The target is the beta subunit of DNA polymerase III from Fusobacterium, the sliding clamp that holds the polymerase on DNA.

Target sequence: MKFSIEREKLISILSEYNNILRDNPIKPVIAGLKIVAKDNLVTFIGTNLEVELIKKIEAVVDVPGEIVIKHALLLEYIKLLDEQTIQFTLDKGFINVHQAEFSILDNESYPSINELEIKPLLKIEGSPFVQLLDKTKFAASQSTDNIQINCVRVVFKMDELNLVSTDSYRLLFLKEAIPCLENREISVPMETVNILCKLLKDYPNEITVGYQNDTLIITWNDSYFSSKTIALQYPDFKTILRISSFEKSMEFNVTELKSALKKVMTVAKTSLDAKFGAKFTFSGKTLVINAFSGKAKINQKVNMIKNGEDFKASLNCKFLAEYIDNLSKNVIISGTNSSSMFEVKEINNDNYIYILMPLAFRE

The binder is an 82-residue minibinder, starting from: GEEVIKEIEKFDFEEFDKIKDKEQKLFKLLFLQDKIINALMLAIKNGPEEDIELLKKLLDEAKKVEESEMKDFALRVYKELQ

Computed backbone of the complex, before any changes:
């Protein structure tokens, strides 16, 4: 095996595997990156058994072959090289790269990975697509005990794209007027969402998002990405959005509310009753947010632009802050009493809606 | 079967009965319904063939049960699969 690749292209490719490849005590070989060189093409293959990434690049291939190598040290080394073209030569169980050599892993035990034919659902720019995932993922369950909600639910429709996340205490709904090629719902695992958000964060060009059976597939240029999906029933979020009825609405300046919540959280994060729990008192033209811990107490005041009617409730101020951090215009908080659901949204925006369950109220 | 029983056992029926707000109750019941449906689907996929017809019947019922009946349905499924 002997081939050459441009240094900057190689750095870019290897960096994309940083968040996919990891040590596996049962199958150590998948911690490595498989490299196949033939027909003036070099193919990079990586997996963690949940996701797969295949990248292909034109390169000078003097002698065909294939290896599996841990990429992290290689990446560090080539970043320090001055050479514009990086040369690889396999010799007696080592891959030689200029003045260094790196040990190879057992290629024969590397799992066979086949590219599936994509059934397209959506064509969109990569960075805009993962921005939707990123602003939605925070409300999803982080526990594998609730695998069916340890995901972002992506709803592809002919006239729009919806994203939903929930952890059974709050629910986030995002709607974009982005037409899709087929009606379909896919639960994208949280690990996959996080990998995609890093992988395509700055990718400005078109990607194709699609599926084959229960596999999510994303393709762009010389790249093929696949992920297992969660083929389970997702909670009926449409009913949750429909049944919510609110007698009272309160309006806030977004900057003032963000600042107030940050201050309250410094105390509420160690609250003895409920982590991040705080008492919200809507009275007159002022919201007062109370929190206490064993060592601190806060009574944070926030002006209300509009108050619907006076009442009190206990809310998770971190859950509230996570949503509000994504807003830029006036915030509408709507509720009925201390035990009913709350709705939070930006004024005049029905496309990004947050449902929040209150905490048990104590005086 | 046993996976379905375990999912139903995780639901705190005592705490649920103390909830007075209709919307909060419905929110919890929709998640219970979803968990039962998913547990039945997994049990059908992974379970022995002799249990499959009962599980398929329960799955069809779970998808159609009204929200007001979801608590009683969950308790019946628990009893039938014991």
């Amino acid at each position: 095996m002997k081939f050459s690749i441009e240094r900057e292209k190689l750095i870019s490719i290897l960096s994309e595997y940083n968040n996919i490849l990891r040590d596996n005590p049962i199958k150590p070989v998948i911690a490595g990156l498989k490299i196949v060189a033939k027909d003036n093409l070099v193919t990079f293959i990586g997996t963690n058994l949940e996701v797969e990434l295949i990248k292909k690049i034109e390169a000078v291939v003097d002698v065909p072959g294939e290896i599996v190598i841990k990429h992290a040290l290689l990446l560090e080394y080539i970043k320090l090289l001055d050479e514009q073209t990086i040369q690889f030569t396999l010799d007696k169980g080592f891959i030689n790269v200029h003045q260094a050599e790196f040990s190879i892993l057992d290629n024969e035990s590397y799992p066979s990975i086949n590219e599936l034919e994509i059934k397209p659902l959506l064509k969109i720019e990569g960075s805009p697509f993962v921005q939707l995932l990123d602003k939605t993922k925070f409300a999803a369950s982080q526990s594998t005990d609730n695998i069916q909600i340890n995901c972002v639910r992506v709803v592809f429709k002919m006239d729009e794209l919806n994203l939903v996340s929930t952890d059974s205490y709050r629910l986030l709904f995002l709607k974009e007027a982005i037409p899709c090629l087929e009606n379909r719902e896919i639960s994208v695992p949280m690990e996959t969402v996080n990998i995609l958000c890093k992988l395509l964060k700055d990718y400005p060009n078109e990607i194709t998002v699609g599926y084959q059976n229960d596999t999510l597939i994303i393709t762009w240029n010389d790249s093929y990405f696949s992920s297992k999906t969660i083929a389970l029933q997702y909670p009926d979020f449409k009913t949750i959005l429909r049944i919510s009825s609110f007698e009272k609405s309160m309006e806030f300046n977004v900057t003032e509310l963000k600042s107030a919540l940050k201050k309250v959280m410094t105390v509420a994060k160690t609250s003895l009753d409920a982590k991040f729990g705080a008492k919200f008192t809507f009275s007159g033209k002022t919201l007062v947010i109370n929190a206490f811990s064993g060592k601190a107490k806060i009574n944070q005041k926030v002006n209300m632009i509009k108050n619907g009617e006076d009442f009190k409730a206990s809310l998770n101020c971190k859950f509230l802050a996570e949503y509000i951090d994504n807003l830029s215009k006036n915030v509408i908080i709507s509720g009925t009493n201390s035990s009913s659901m709350f709705e939070v949204k930006e004024i005049n925006n029905d496309n990004y809606i947050y449902i929040l369950m209150p905490l048990a109220f104590r005086e | 079967g046993e996976e379905v029983i375990k999912e139903i056992e995780k639901f705190d029926f005592e705490e649920f009965d103390k909830i007075k707000d209709k919307e909060q109750k419905l929110f919890k019941l929709l998640f219970l319904q979803d968990k039962i449906i998913n547990a039945l689907m997994l049990a059908i996929k992974n379970g022995p063939e002799e249990d499959i017809e009962l599980l398929k019947k329960l799955l069809d019922e779970a998808k159609k049960v009204e929200e007001s009946e979801m608590k009683d349905f969950a308790l019946r499924v628990y009893k039938e699969l014991q």

The site includes a target loop spanning L232 to D236, the helical residues T239, I240 and I243, and nearby T166, S168, S339 to M341, and M357. The binder meets it mainly with its third helix. All structures and binding outcomes here are computational predictions, and none comes from an assay.

## Trial 1: position 30

Problem: Would the variant with L to V at position 30 outcompete the starting design for the target?

Solution: Yes, plausibly by a wide margin. In the binder's third helix, L30 rests against target T239 and I240. Valine keeps both and adds P235 and D236, while binder F27, F31 and E67 pick up target Y169, I240 and T239, respectively. The shorter side chain may let the helix settle closer. This variant becomes the incumbent.

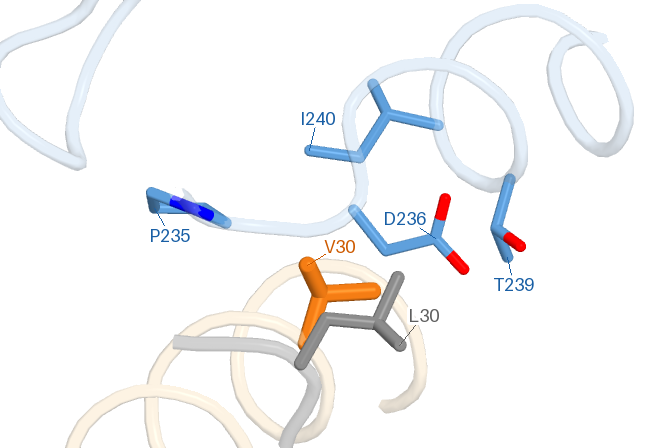
L to V at position 30 beside target P235, D236, T239 and I240, with the old side chain gray, the new one orange and target residues blue. These views use one predicted model apiece and draw its polar contacts as dashes; a bond that most other predictions lack is treated as absent in the text.

## Trial 2: position 27

Problem: Will the target be bound less tightly after F to M at position 27?

Solution: Yes, far less tightly, the prediction says. F27, also in the third helix, lies against target S168, Y169, I240, M341 and M357. Methionine retains all but Y169, and binder D21 gains a hydrogen bond to target S340. A flexible chain probably fills this largely hydrophobic patch less well than a broad, rigid ring. F27 stays.

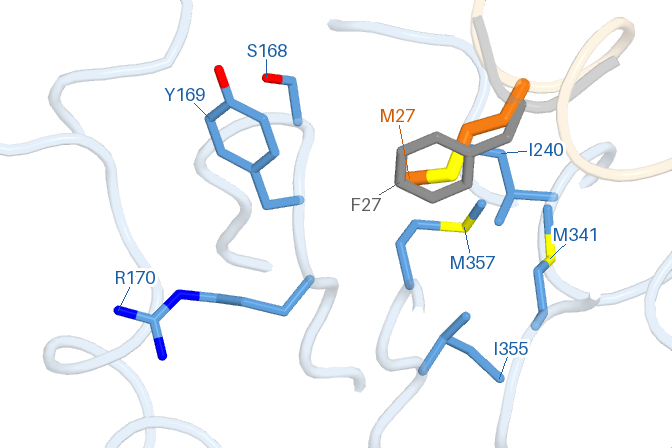
F to M at position 27, with target S168, Y169, I240, M341 and M357.

## Trial 3: position 27

Problem: Is the variant with L in place of F at position 27 predicted to improve on the incumbent?

Solution: No, it is a large step backward. The variant cannot be placed reliably on the target, so its contacts are unknown. Leucine is nonpolar too, which suggests that hydrophobicity alone cannot replace the ring's fit against target I240, M341 and M357.

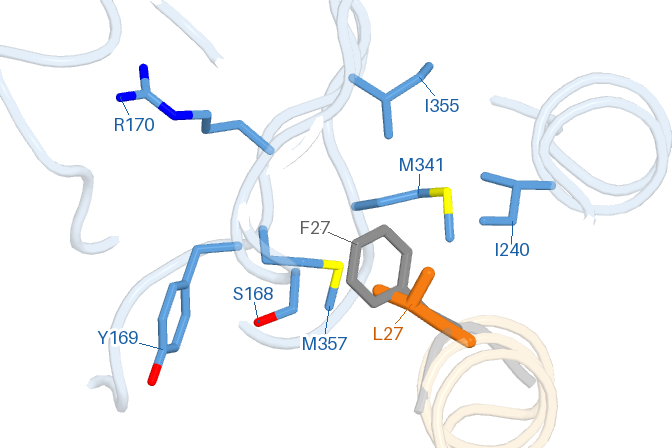
F to L at position 27, with target S168, Y169, I240, M341 and M357.

## Trial 4: position 26

Problem: I need a binder at least as good as the incumbent. Does L to Y at position 26 clear that bar?

Solution: No, it is predicted to fall far short. Binder L26 makes a nonpolar contact with target I243. Tyrosine may be too bulky or too polar there, but the variant yields no trustworthy bound arrangement to check this against. L26 is kept.

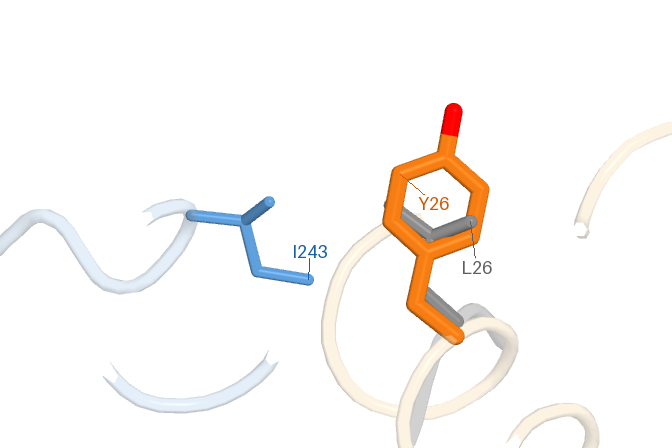
L to Y at position 26, beside target I243.

## Trial 5: position 24

Problem: Would the variant with Q to V at position 24 outcompete the incumbent?

Solution: Yes, plausibly it would. Early in the third helix, Q24 hydrogen-bonds to the backbone of target S339 and touches M357. Valine gives up that bond, keeps M357 and adds S340. Next door, binder E23 trades contact with target M341 for S244 and S245. A compact nonpolar group beside the target's M357 seems worth more than the lost bond. V24 joins V30 in the incumbent.

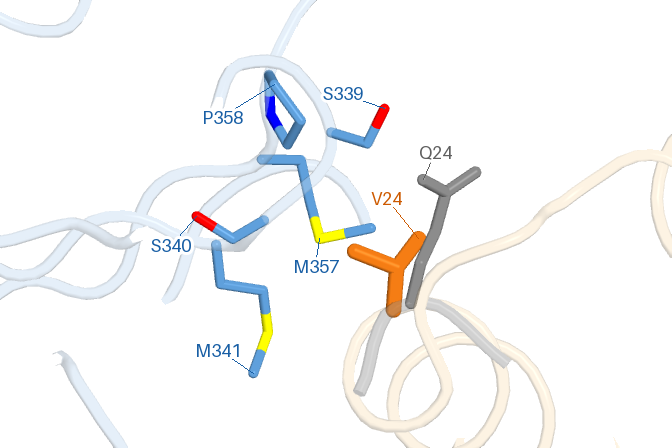
Q to V at position 24, with target S339, S340 and M357.

## Trial 6: position 34

Problem: Will the target be bound less tightly after D to T at position 34?

Solution: No, it is expected to be bound more tightly. Farther along the third helix, D34 sits against target Y234 and P235. Threonine extends that contact to Q233, although binder F31 loses touch with target I240. An uncharged, branched side chain may suit this loop better than a carboxylate, particularly with the target's acidic D236 nearby. T34 is carried forward.

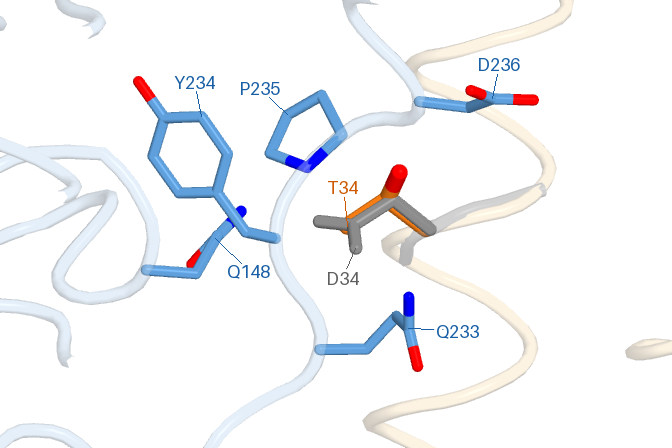
D to T at position 34, with target Q233, Y234, P235 and D236.

## Trial 7: position 37

Problem: Is I to F at position 37 predicted to be an improvement on the incumbent?

Solution: No, the two are roughly equal. Either side chain touches only target Q233. Binder F31 regains target I240 and binder L42 reaches target L232, without evident benefit. This edge of the interface appears to tolerate a ring without rewarding it. I37 remains.

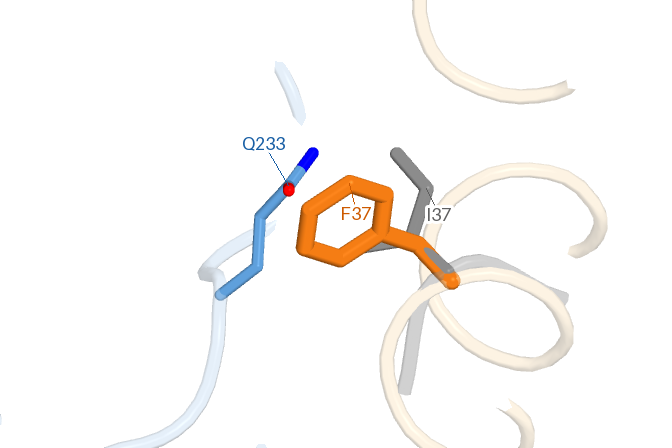
I to F at position 37, beside target Q233.

## Trial 8: position 67

Problem: Does E to R at position 67 give a binder at least as good as the incumbent?

Solution: Yes, it is predicted to match it. E67, in the binder's fifth helix, touches target T239 and lies near the similarly charged D236. Arginine forms a salt bridge with D236 and a hydrogen bond to T239. These favorable-looking contacts do not explain the tie, though competition from water may offset them. The incumbent keeps E67.

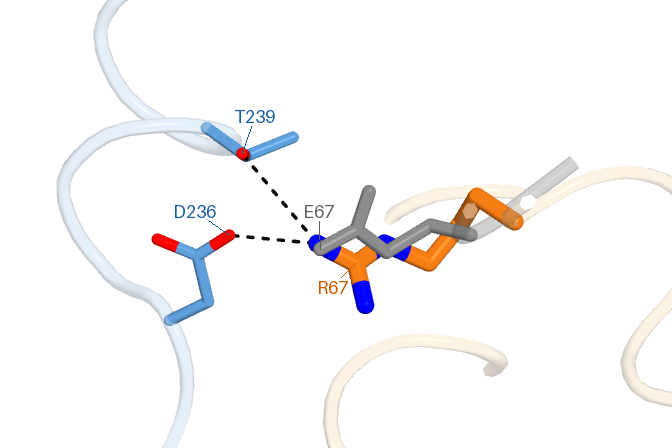
E to R at position 67, with target D236 and T239.

## Trial 9: position 31

Problem: Would the variant with F to N at position 31 outcompete the incumbent?

Solution: No, plausibly it would lose heavily. From the middle of the third helix, F31 spans target T166, S168 and P235. Asparagine reaches only S168, and binder D21 loses contact with target S339. The small polar amide probably leaves empty the space that the ring fills. F31 stays.

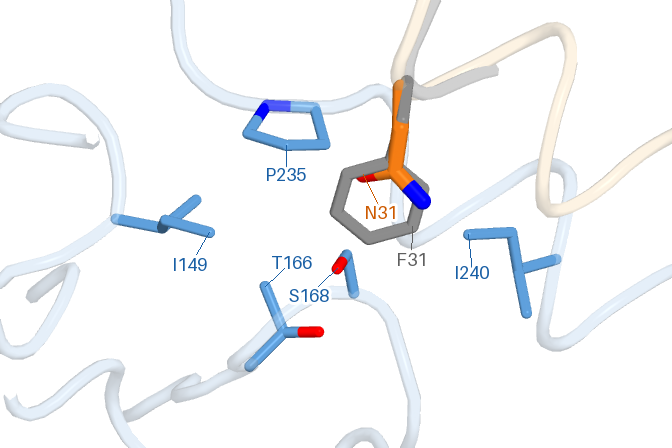
F to N at position 31, with target T166, S168 and P235.

## Trial 10: position 34

Problem: Will the target be bound less tightly after T to V at position 34?

Solution: No, about equally tightly, as modelled. Both side chains meet target Q233, Y234 and P235, and with valine, binder F31 also touches target I240. Valine resembles threonine with a methyl replacing the hydroxyl, so that hydroxyl seems dispensable. Their shared branching, lack of charge, or both may explain the advantage over aspartate. T34 is retained.

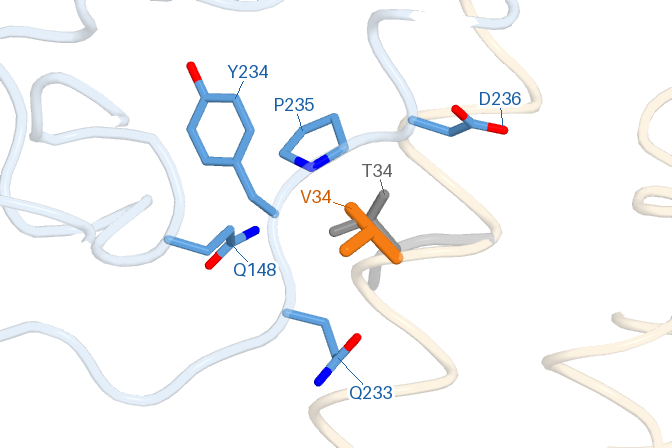
T to V at position 34, with target Q233, Y234 and P235.

## Trial 11: position 31

Problem: Is F to T at position 31 predicted to improve on the incumbent?

Solution: No, it is a major step backward. No dependable model of the complex emerges, so threonine's contacts cannot be described. Like asparagine, it is probably too small and polar to bridge target T166, S168 and P235 as phenylalanine does.

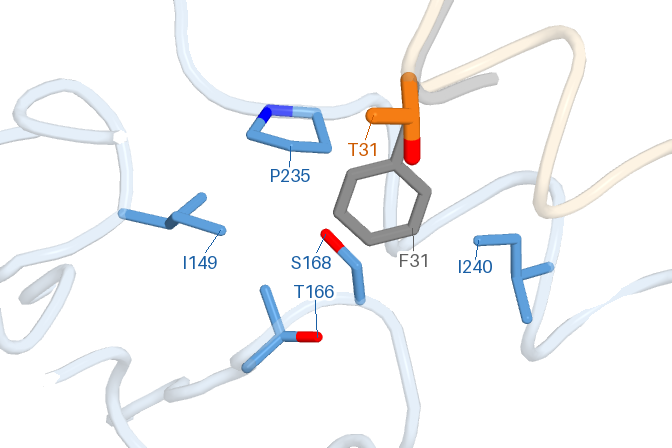
F to T at position 31, with target T166, S168 and P235.

## Trial 12: position 27

Problem: With the incumbent as the bar, does F to V at position 27 clear it?

Solution: No, the prediction puts it far below. Valine keeps the ring's contacts with target I240, M341 and M357, but swaps S168 for I243, and the binder shifts. Its E23, K28 and F31 gain target I243, M357 and I240, respectively. However, its D21 leaves target S339 and S340, and E23 loses its hydrogen bond to the backbone of target S245. Together with methionine and leucine, this suggests that the ring seats the helix.

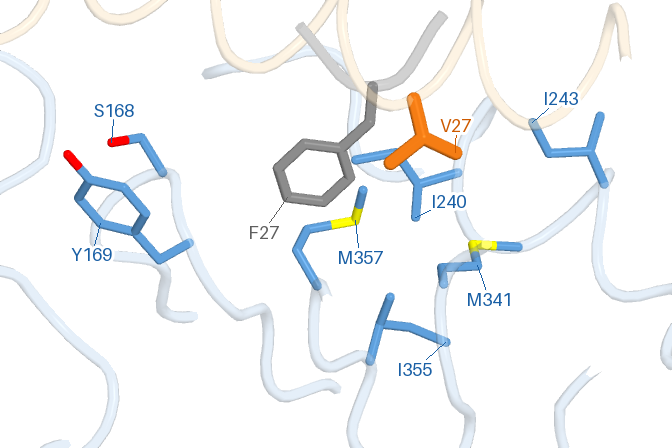
F to V at position 27, with target S168, I240, I243, M341 and M357.

## Trial 13: position 21

Problem: Would the variant with D to H at position 21 outcompete the incumbent?

Solution: Plausibly not; they look evenly matched. In the binder loop before the third helix, either residue lies against target S339 and S340. With histidine, binder E23 and F31 add target M341 and I240, respectively, to little effect. A negative charge seems unnecessary here, and the incumbent is unchanged.

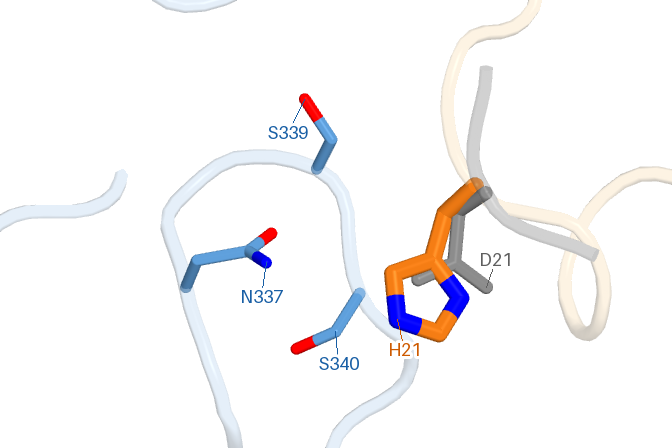
D to H at position 21, with target N337, S339 and S340.

## What the target wants

The best design is that of trial 6, combining Q to V at position 24, L to V at position 30 and D to T at position 34. It is predicted to be far better than the start, and its interface is modelled with confidence.

Final sequence: GEEVIKEIEKFDFEEFDKIKDKEVKLFKLVFLQTKIINALMLAIKNGPEEDIELLKKLLDEAKKVEESEMKDFALRVYKELQ

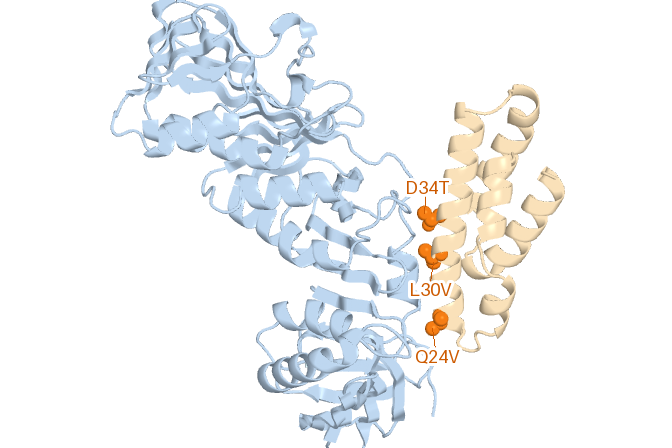
The final complex, with the target pale blue, the binder pale orange and the side chains that differ from the start as orange spheres.

The predictions favor an interface carried by the binder's third helix, with phenylalanine at 27 against target I240, M341 and M357, and at 31 against target T166, S168 and P235. Around these rings they favor compact, branched side chains: valine at 24 and 30, and threonine or valine at 34. Binder positions 21, 37 and 67 tolerate the substitutions tried, and even an added salt bridge brings no clear gain. The predictions argue against giving up either ring, placing aspartate at 34, or replacing the leucine at 26 with tyrosine.